# Reshaping a nanobody against ElfD

The target was the putative fimbrial chaperone protein ElfD: MRLLPIMFLLAAFSSYSEAKAGGVGLSVTRMVYLSSVNQASLSLRNTNKSDPFLIQSWIENEQGERSNDFVITPPLFVLKPSSENALKVIFSGKPKYKDRETLYWLTAKAIPQTTEDTHKSVLHFASASRIKLIYRPAELSAQADKAWKLITGELHYNRLILKNPTPYYITLIELNVDGKTVKPRMLAPKSETELEGEFPLAKQFSYRTINDYGAWTAEVTQQLKSY

The starting nanobody, numbered sequentially rather than by an antibody scheme: QVQLVESGGGLVQAGGSLRLSCAASGFTYVPVFAAWYRQAPGKEREWVAAINVVFGTTKYADSVKGRFTISRDNAKNTVYLQMNSLKPEDTAVYYCYVESMDEYWGQGTQVTVSA

Predicted structure:
């Protein structure tokens, strides 16, 4: 059946090469950093079987500007093929707020060795991973796992405004208005967000969130207040 | 810019198999997680399986464990759901979900399992 045609063997090797082109990634999409800890860590893995990557990591504020509020170590290192390493994240700045969370971005960029063959294995994908880094004052820990239920909504004619009265970033997922799917959003602490589109005569909305551990919460259904 | 295109759905008899594909494009940052969700008529959307796109670690809902396998081909930027030993209760619209910096959903593909 699989007789020896060299083309078939080359196809098998090609499939193997494509699987090896995975590169470097992080284990999570978010990290909550409590003010009470002195460091946190997260894992990076290189799933490429043959190619090392130079890893450059940094922290940005919510606006995407480089920030020195965190130290990330090591900021630059080589991640060998088929290996895993940890980044340490240490808050060293001053808290922007004592009464709410602050959002940062952690970026880890994988830089391949400069060869013509490396170009084929990596450059199909974005070469960087970027996750939410949420600084949480320790006194906020007690209510964090329940606050996601507290989103409210207001209908002003046909414009729908979601309100996050909590001190937490809340990532809405599976957002629906009167059963119609709406683009998911992250809501900043103590914020209002207008949803795209028009929602005439809408009566209720429902949502799920992503918690600190990356898991989805149960669905919440809320009534809209009309104005 | 980001697109998730599901394919591979269809009609199959109980005990049969289907393979769903989710082709992803337009990402600025490397996806971290991919998952499959499903929604049967009149029910809430439920999680089915998840994979860390780079680490390859997987998790499954109890209802599909041992029958479904999530996998990925990072060179093709594609996530798969191999569905074996299908049951009528697996009938649903299956949605691809990808998490990078933001959260993205596909449009869904119908899977129908006849008795």
């Amino acid at each position: 059946m699989r007789l020896l045609p060299i083309m078939f063997l080359l196809a098998a090797f090609s499939s193997y090469s494509e699987a090896k082109a995975g590169g470097v990634g992080l284990s999570v999409t978010r990290m909550v950093y409590l003010s009470s800890v002195n460091q946190a860590s997260l894992s990076l893995r290189n799933t490429n079987k043959s190619d090392p990557f130079l890893i450059q990591s940094w922290i940005e504020n919510e606006q995407g500007e480089r920030s020195n509020d965190f130290v990330i170590t090591p900021p630059l290192f080589v991640l060998k093929p088929s290996s895993e390493n940890a980044l340490k994240v240490i808050f060293s700045g001053k808290p922007k707020y004592k009464d709410r969370e602050t959002l940062y971005w952690l970026t880890a960029k994988a830089i391949p060795q400069t060869t013509e063959d490396t170009h084929k294995s990596v450059l199909h994908f974005a070469s960087a991973s970027r996750i939410k880094l949420i600084y949480r004052p320790a006194e906020l820990s007690a209510q964090a796992d329940k606050a996601w239920k507290l989103i409210t909504g207001e209908l002003h004619y046909n414009r729908l405004i979601l309100k996050n009265p909590t001190p937490y970033y809340i990532t809405l997922i599976e957002l629906n208005v009167d059963g119609k799917t709406v683009k998911p959003r992250m809501l900043a602490p103590k914020s209002e967000t207008e949803l795209e589109g028009e929602f005439p005569l809408a009566k209720q909305f429902s949502y799920r969130t992503i918690n600190d551990y990356g898991a989805w919460t149960a669905e919440v259904t809320q009534q809209l207040k009309s104005y | 810019q980001v697109q998730l295109v599901e394919s591979g759905g269809g009609l199959v008899q109980a005990g049969g198999s289907l393979r769903l594909s989710c082709a992803a494009s337009g990402f600025t940052y490397v996806p971290v997680f991919a998952a499959w969700y499903r929604q049967a008529p009149g029910k809430e959307r439920e999680w089915v399986a998840a994979i860390n796109v780079v680490f390859g670690t997987t998790k499954y809902a109890d209802s599909v464990k041992g029958r479904f396998t999530i996998s990925r081909d990072n060179a093709k930027n594609t996530v798969y759901l191999q569905m074996n030993s299908l049951k009528p209760e697996d009938t649903a619209v299956y949605y691809c979900y990808v998490e990078s910096m933001d959260e993205y959903w596909g449009q869904g593909t119908q899977v129908t399992v006849s008795a």

Every structure, and every verdict on whether a change helped or hurt binding, was computed rather than measured.

## Round 1

Introducing Thr28→Trp and Val54→Leu was predicted to lower binding sharply. The binder's Thr28, in CDR1, had only grazed target Ala126, while Val54, in CDR2, had rested against target Val24 and Gly25. Both replacements added bulk beside target loops, but the variant could not be placed reliably and neither can be blamed alone. The starting design remained the current lead.

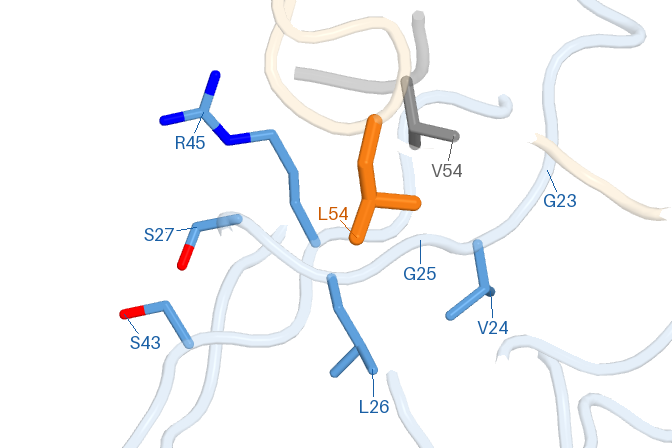
Val54→Leu overlaid on the earlier pose near target Val24 and Gly25, with the old side chain gray, the new one orange and target residues blue. These views use one predicted model apiece and draw its polar contacts as dashes; the text goes by what most predictions agree on, which may be fewer bonds.

## Round 2

For Tyr29→Trp, the predicted effect on binding was strongly unfavorable. This CDR1 tyrosine had lain against target Ala128 and Arg130 and hydrogen-bonded to the arginine. Tryptophan is larger and lacks the hydroxyl, so it may have suited that site poorly, though no dependable complex emerged to show how.

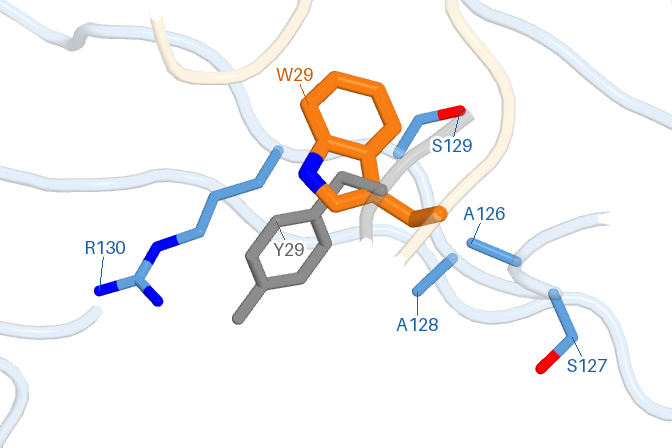
Tyr29→Trp overlaid on the earlier pose near target Ala128 and Arg130.

## Round 3

The thing to know about Thr28→Val, Tyr29→Leu and Phe55→Arg is that together they left predicted binding about the same. The nanobody, however, sat differently. Its Val28 formed backbone hydrogen bonds with target Ala126 and Ala128, while Leu29 only brushed Ala128.

In CDR2, Phe55 had covered target Leu26, Ser27 and Ser43 through Arg45. Arg55 instead met target Ala215 and hydrogen-bonded to the backbone of Tyr213. The new arrangement offered no advantage and was not kept.

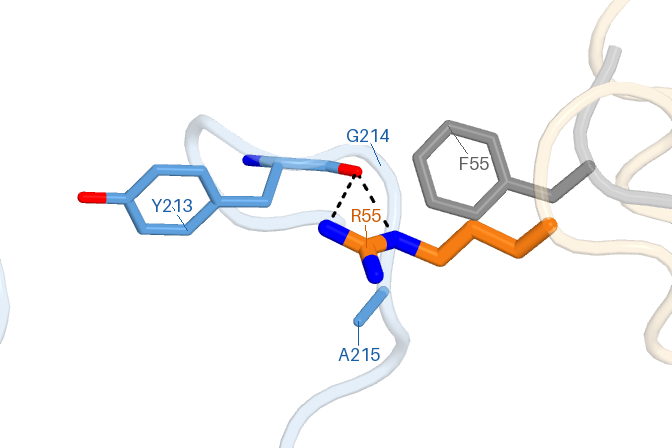
Phe55→Arg near target Tyr213 and Ala215, with the old binder overlaid on the new pose.

## Round 4

Making Asn52→Val, Phe55→Leu and Met101→Tyr cut predicted binding severely. Valine could not repeat Asn52's side-chain hydrogen bond to the backbone of target Ser27, and leucine shrank the side chain at 55. In CDR3, a rigid ring replaced the flexible methionine that had touched target Trp105 and Arg130. With no trustworthy pose, their contributions could not be separated.

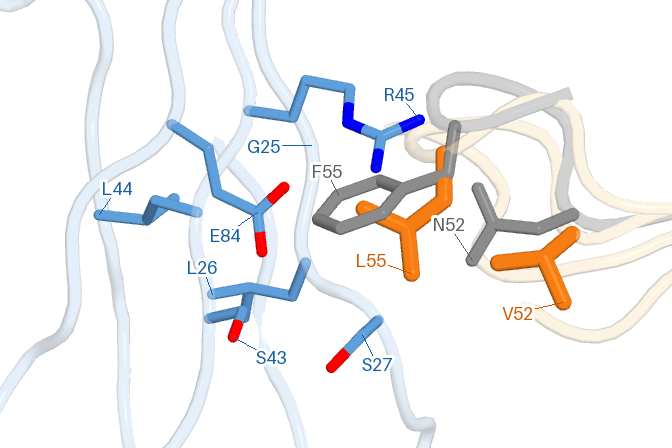
Phe55→Leu and Asn52→Val overlaid on the earlier pose near target Leu26, Ser27 and Arg45.

## Round 5

Glu103→Asp came out as highly unfavorable for predicted binding. The CDR3 glutamate had formed salt bridges with target Arg30 and Lys132 while lying against Ile173 and Ile210. Aspartate keeps the charge but has one less methylene, so it may have offered too little nonpolar surface to that isoleucine patch. The variant's placement was too uncertain to check.

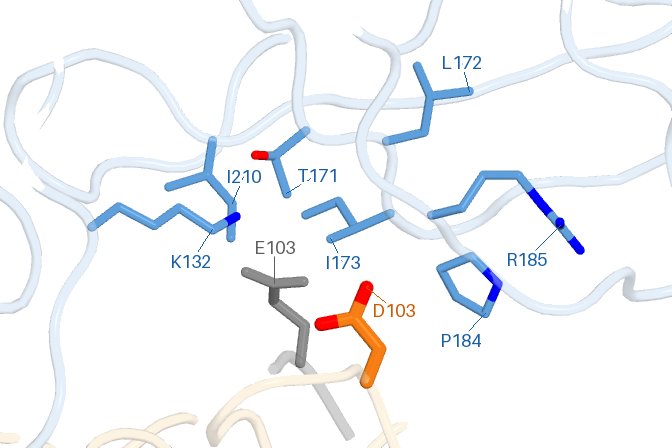
Glu103→Asp near target Lys132, Ile173 and Ile210.

## Round 6

Tyr29→Asn greatly weakened the modelled interaction and left no convincing binding mode. Asparagine can form hydrogen bonds, but it probably lacked the reach and broad face that the binder's tyrosine had presented to target Ala128 and Arg130.

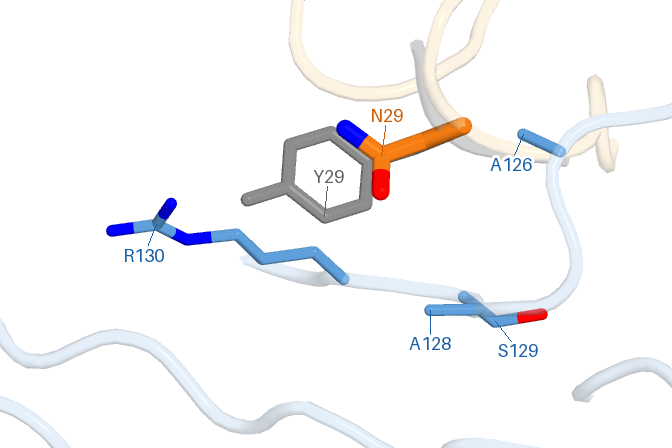
Tyr29→Asn overlaid on the earlier pose near target Ala128 and Arg130.

## Round 7

Introducing Met101→Glu was predicted to raise binding substantially. The binder's methionine had touched target Trp105 and Arg130, whereas glutamate touched only Arg130. Elsewhere, binder Asn52 lost its hydrogen bond to target Ser27.

These contacts do not explain the gain. A negative charge beside the positive arginine is a plausible reason, although no salt bridge appeared. This variant became the current lead.

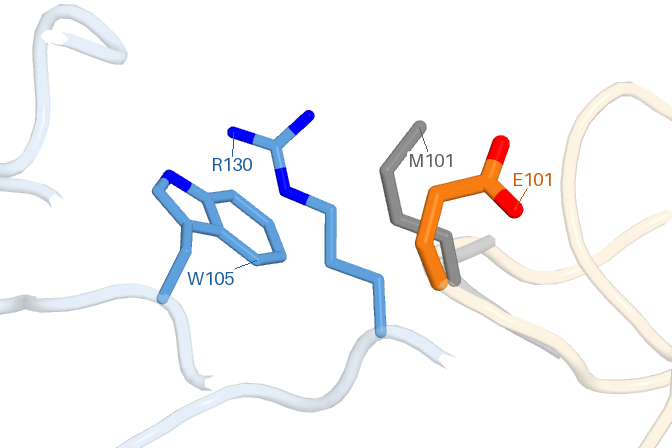
Met101→Glu beside target Trp105 and Arg130.

## Round 8

With Glu101→Gln, the computed effect on binding was strongly unfavorable. Glutamine stayed against target Arg130 and even hydrogen-bonded to it, but the pose shifted. New contacts with target Thr181, Pro184 and Trp216 appeared, while binder Glu44 lost its salt bridge to target Arg208 and binder Glu99 its hydrogen bond to target Thr29.

Glutamine is nearly glutamate's shape without the charge, which suggests that charge was what mattered here. Glu101 stayed.

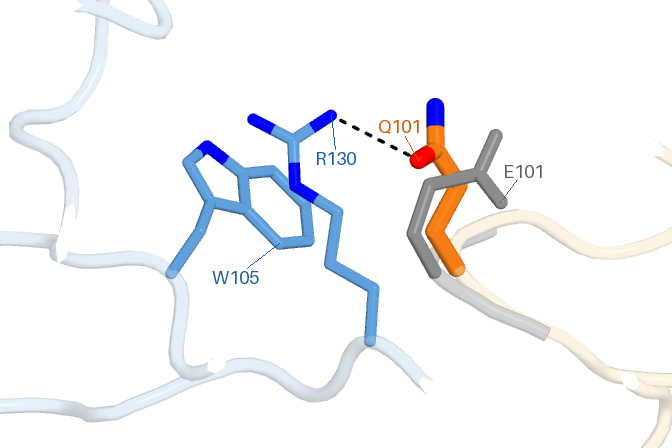
Glu101→Gln beside target Trp105 and Arg130.

## Round 9

Together, Val54→Phe and Tyr97→Val weakened the predicted interaction. Phe54 kept valine's contacts with target Val24 and Gly25 and added Gly23 and Thr47. In CDR3, Tyr97 had spanned target Ile173 and Trp216, but the smaller valine reached only Trp216. Lost coverage there may have been the cost, though this pair alone could not establish that. Neither replacement was kept.

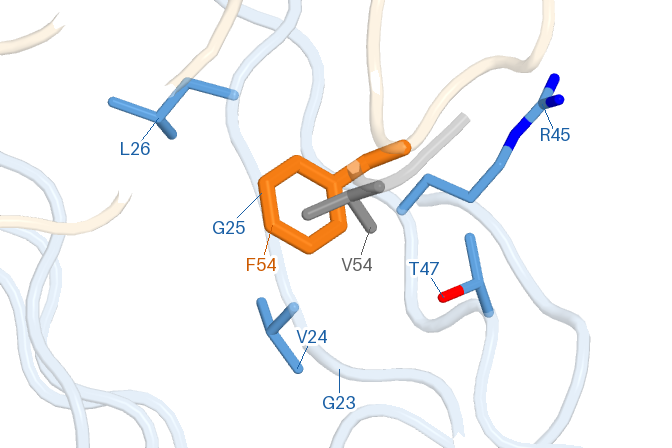
Val54→Phe near target Gly23, Val24, Gly25 and Thr47.

## Round 10

Introducing Tyr29→Val and Ser100→Phe lowered expected binding steeply. Valine removed the ring and hydroxyl facing target Arg130. Phenylalanine put a large group where the binder's CDR3 serine had only skimmed target Thr29 and Arg130. Lost contact or crowding could have been responsible, and the model found no reliable complex to distinguish them.

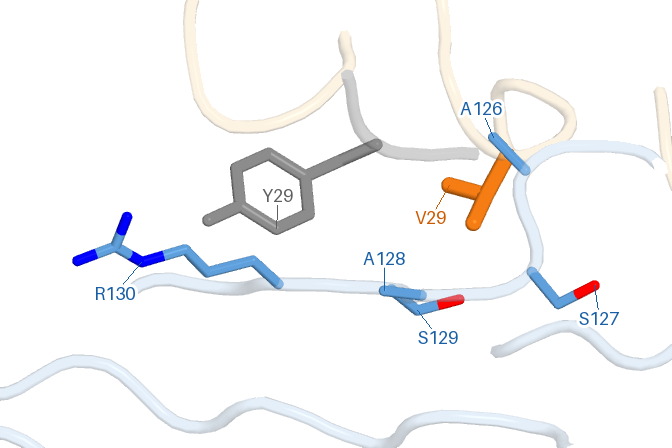
Tyr29→Val overlaid on the earlier pose near target Ala128 and Arg130.

## Round 11

The predicted effect of Tyr29→Asp with Tyr97→Trp was very unfavorable. Aspartate offered a negative charge for target Arg130 but gave up the aromatic surface, while tryptophan enlarged the ring lying against target Ile173 and Trp216. The variant had no credible placement, so whether either pairing formed remained unknown.

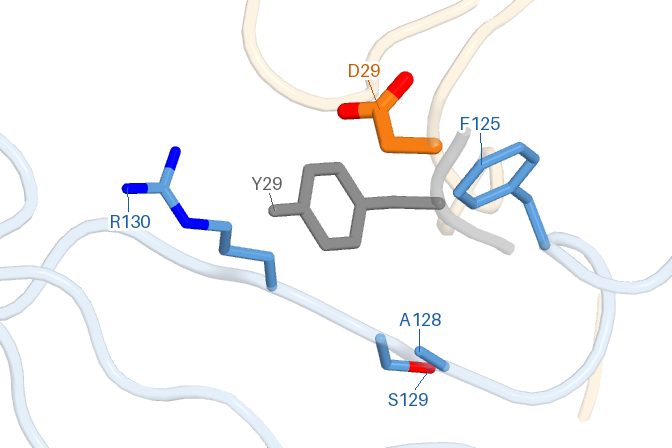
Tyr29→Asp near target Ala128 and Arg130.

## Round 12

Tyr97→Ile and Glu99→Trp, taken together, badly weakened the modelled interaction. Isoleucine removed the ring beside target Ile173 and Trp216. The binder's Glu99 had hydrogen-bonded to target Thr29, and tryptophan replaced that compact acceptor with a bulky, uncharged group. Either might have disrupted the CDR3 fit, but the pose was too doubtful to tell.

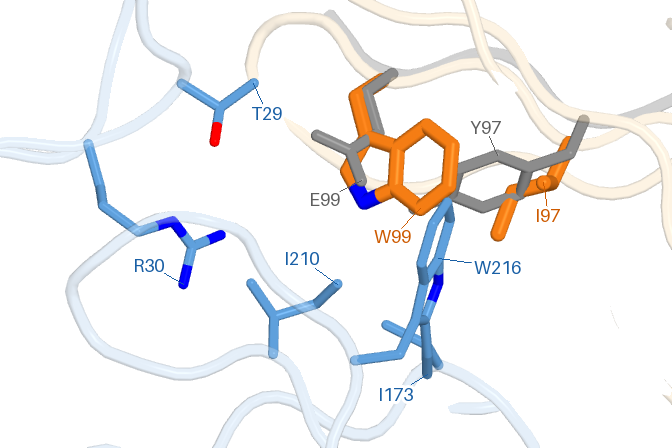
Glu99→Trp and Tyr97→Ile near target Thr29, Arg30, Ile173 and Trp216.

## Round 13

Introducing Val54→Phe alone left predicted binding essentially intact. The ring again extended valine's footprint to target Gly23 and Thr47, and binder Asn52 regained its hydrogen bond to target Ser27. Those additions brought no clear benefit, so Val54 stayed. This neutral result pointed to Tyr97→Val as the likely liability in round 9.

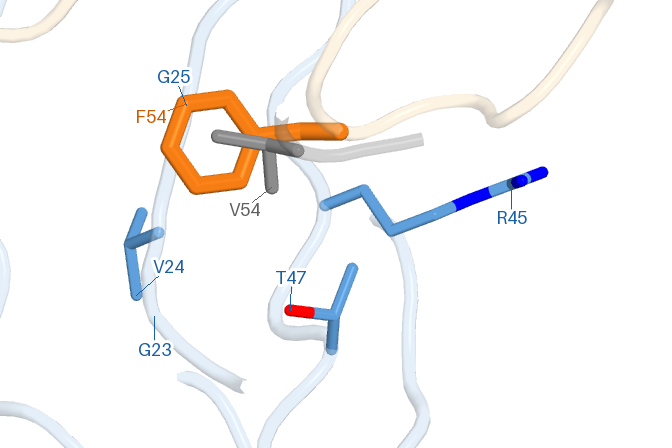
Val54→Phe near target Gly23, Val24, Gly25 and Thr47.

## Round 14

For Tyr29→Ala, Asn52→Trp and Glu101→Gln, the computed effect was heavily unfavorable, with no well-defined complex. Alanine and glutamine stripped a ring and a charge from around target Arg130. Tryptophan replaced a binder asparagine that had only lightly met target Leu26 and Ser27. Since Glu101→Gln had already fared badly alone, this said little about the other replacements.

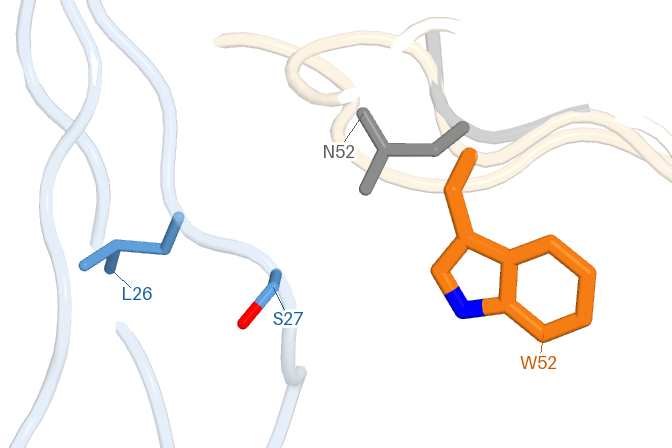
Asn52→Trp overlaid on the earlier pose near target Leu26 and Ser27.

## Round 15

The thing to know about Asn52→Phe with Phe55→Leu is that the pair strengthened the predicted interaction. Phe52 settled against target Ser27, which asparagine had merely grazed. Leu55 kept the old ring's contacts with target Leu26, Ser27 and Arg45 and added Gly25. Binder Val32 also traded target Val28 for Leu26.

Redistributing bulk within CDR2 may have let it follow this target loop more closely, though neither replacement was tested alone. Both joined the current lead, showing that Leu55, also present in round 4, could work in another setting.

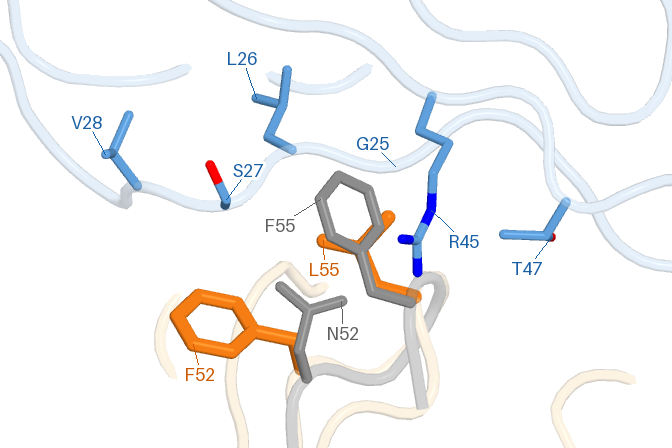
Phe55→Leu and Asn52→Phe near target Gly25, Leu26, Ser27 and Arg45.

## Round 16

Introducing Val30→Ile and Val32→Asp was predicted to lower binding drastically. In CDR1, Val30 had lain against target Ser127 and Ala128, pairing backbone to backbone with the latter, and Val32 had touched target Leu26 and Thr29. Burying aspartate's charge beside a leucine could be costly, but the extra bulk at 30 was also a suspect. No secure pose settled the matter.

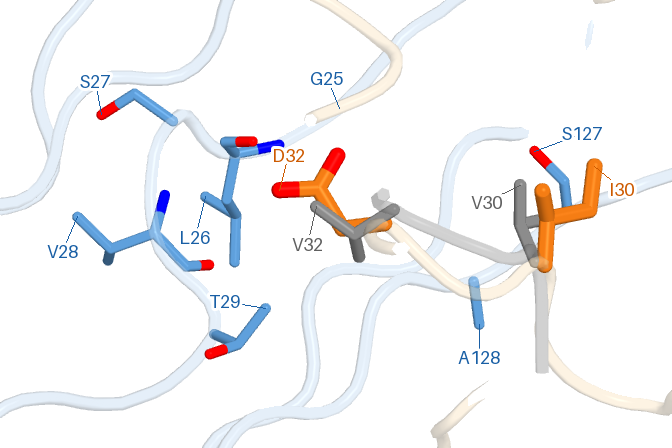
Val30→Ile and Val32→Asp near target Leu26, Thr29, Ser127 and Ala128.

## Round 17

For Val32→Ile, Phe33→Leu and Glu103→Ile, the predicted effect on binding was favorable. The binder's Ile32 kept the contacts with target Leu26 and Thr29, and Leu33, like the phenylalanine before it, only brushed Thr29. Ile103 gave up the salt bridges to target Arg30 and Lys132 and the contacts with Thr171 and Ile210, retaining Ile173. Target Trp216 gained binder Trp47 as a neighbor and lost binder Trp105.

The salt bridges were evidently dispensable in this combination. Nonpolar contact may matter more at 103, which would also fit the aspartate result, but no replacement can take sole credit. All were kept.

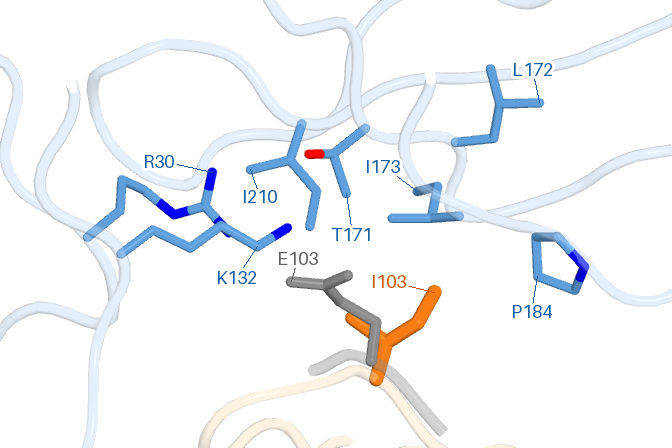
Glu103→Ile near target Arg30, Lys132 and Ile173.

## What ElfD asks of a binder

The best design overall carried Val32→Ile, Phe33→Leu, Asn52→Phe, Phe55→Leu, Met101→Glu and Glu103→Ile. It had a confidently modelled interface and far better predicted binding than the start.

Its sequence was: QVQLVESGGGLVQAGGSLRLSCAASGFTYVPILAAWYRQAPGKEREWVAAIFVVLGTTKYADSVKGRFTISRDNAKNTVYLQMNSLKPEDTAVYYCYVESEDIYWGQGTQVTVSA

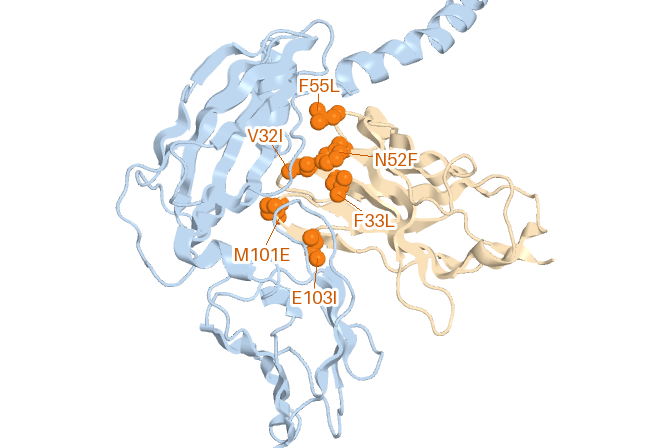
The whole final complex, with the target pale blue, the binder pale orange and side chains that differ from the start shown as orange spheres.

Around target Arg130, the predictions favor tyrosine at binder position 29 and glutamate at 101, the clearest single gain. Beside them, binder Val30 pairs its backbone with target Ala128, and binder Glu99 engages target Thr29 and Arg30.

Along the target loop from Gly23 to Thr29, they favor nonpolar binder side chains: Ile32, Phe52 together with Leu55, and valine or phenylalanine at 54. At target Trp216 and Ile173, they favor binder Tyr97 and, within the combination tried, Ile103. The binder's framework contributes too, with Tyr37 and Trp47 against target Trp216 and salt bridges from Glu44 to target Arg208 and from Arg45 to target Glu174.

The predictions argue against neutralizing binder Glu101, shortening Glu103 to aspartate and, less directly, shrinking Tyr97 or putting a charge at 32. Above all, they favor keeping Tyr29: every variant without it fared far worse, except one that bound in a different modelled pose.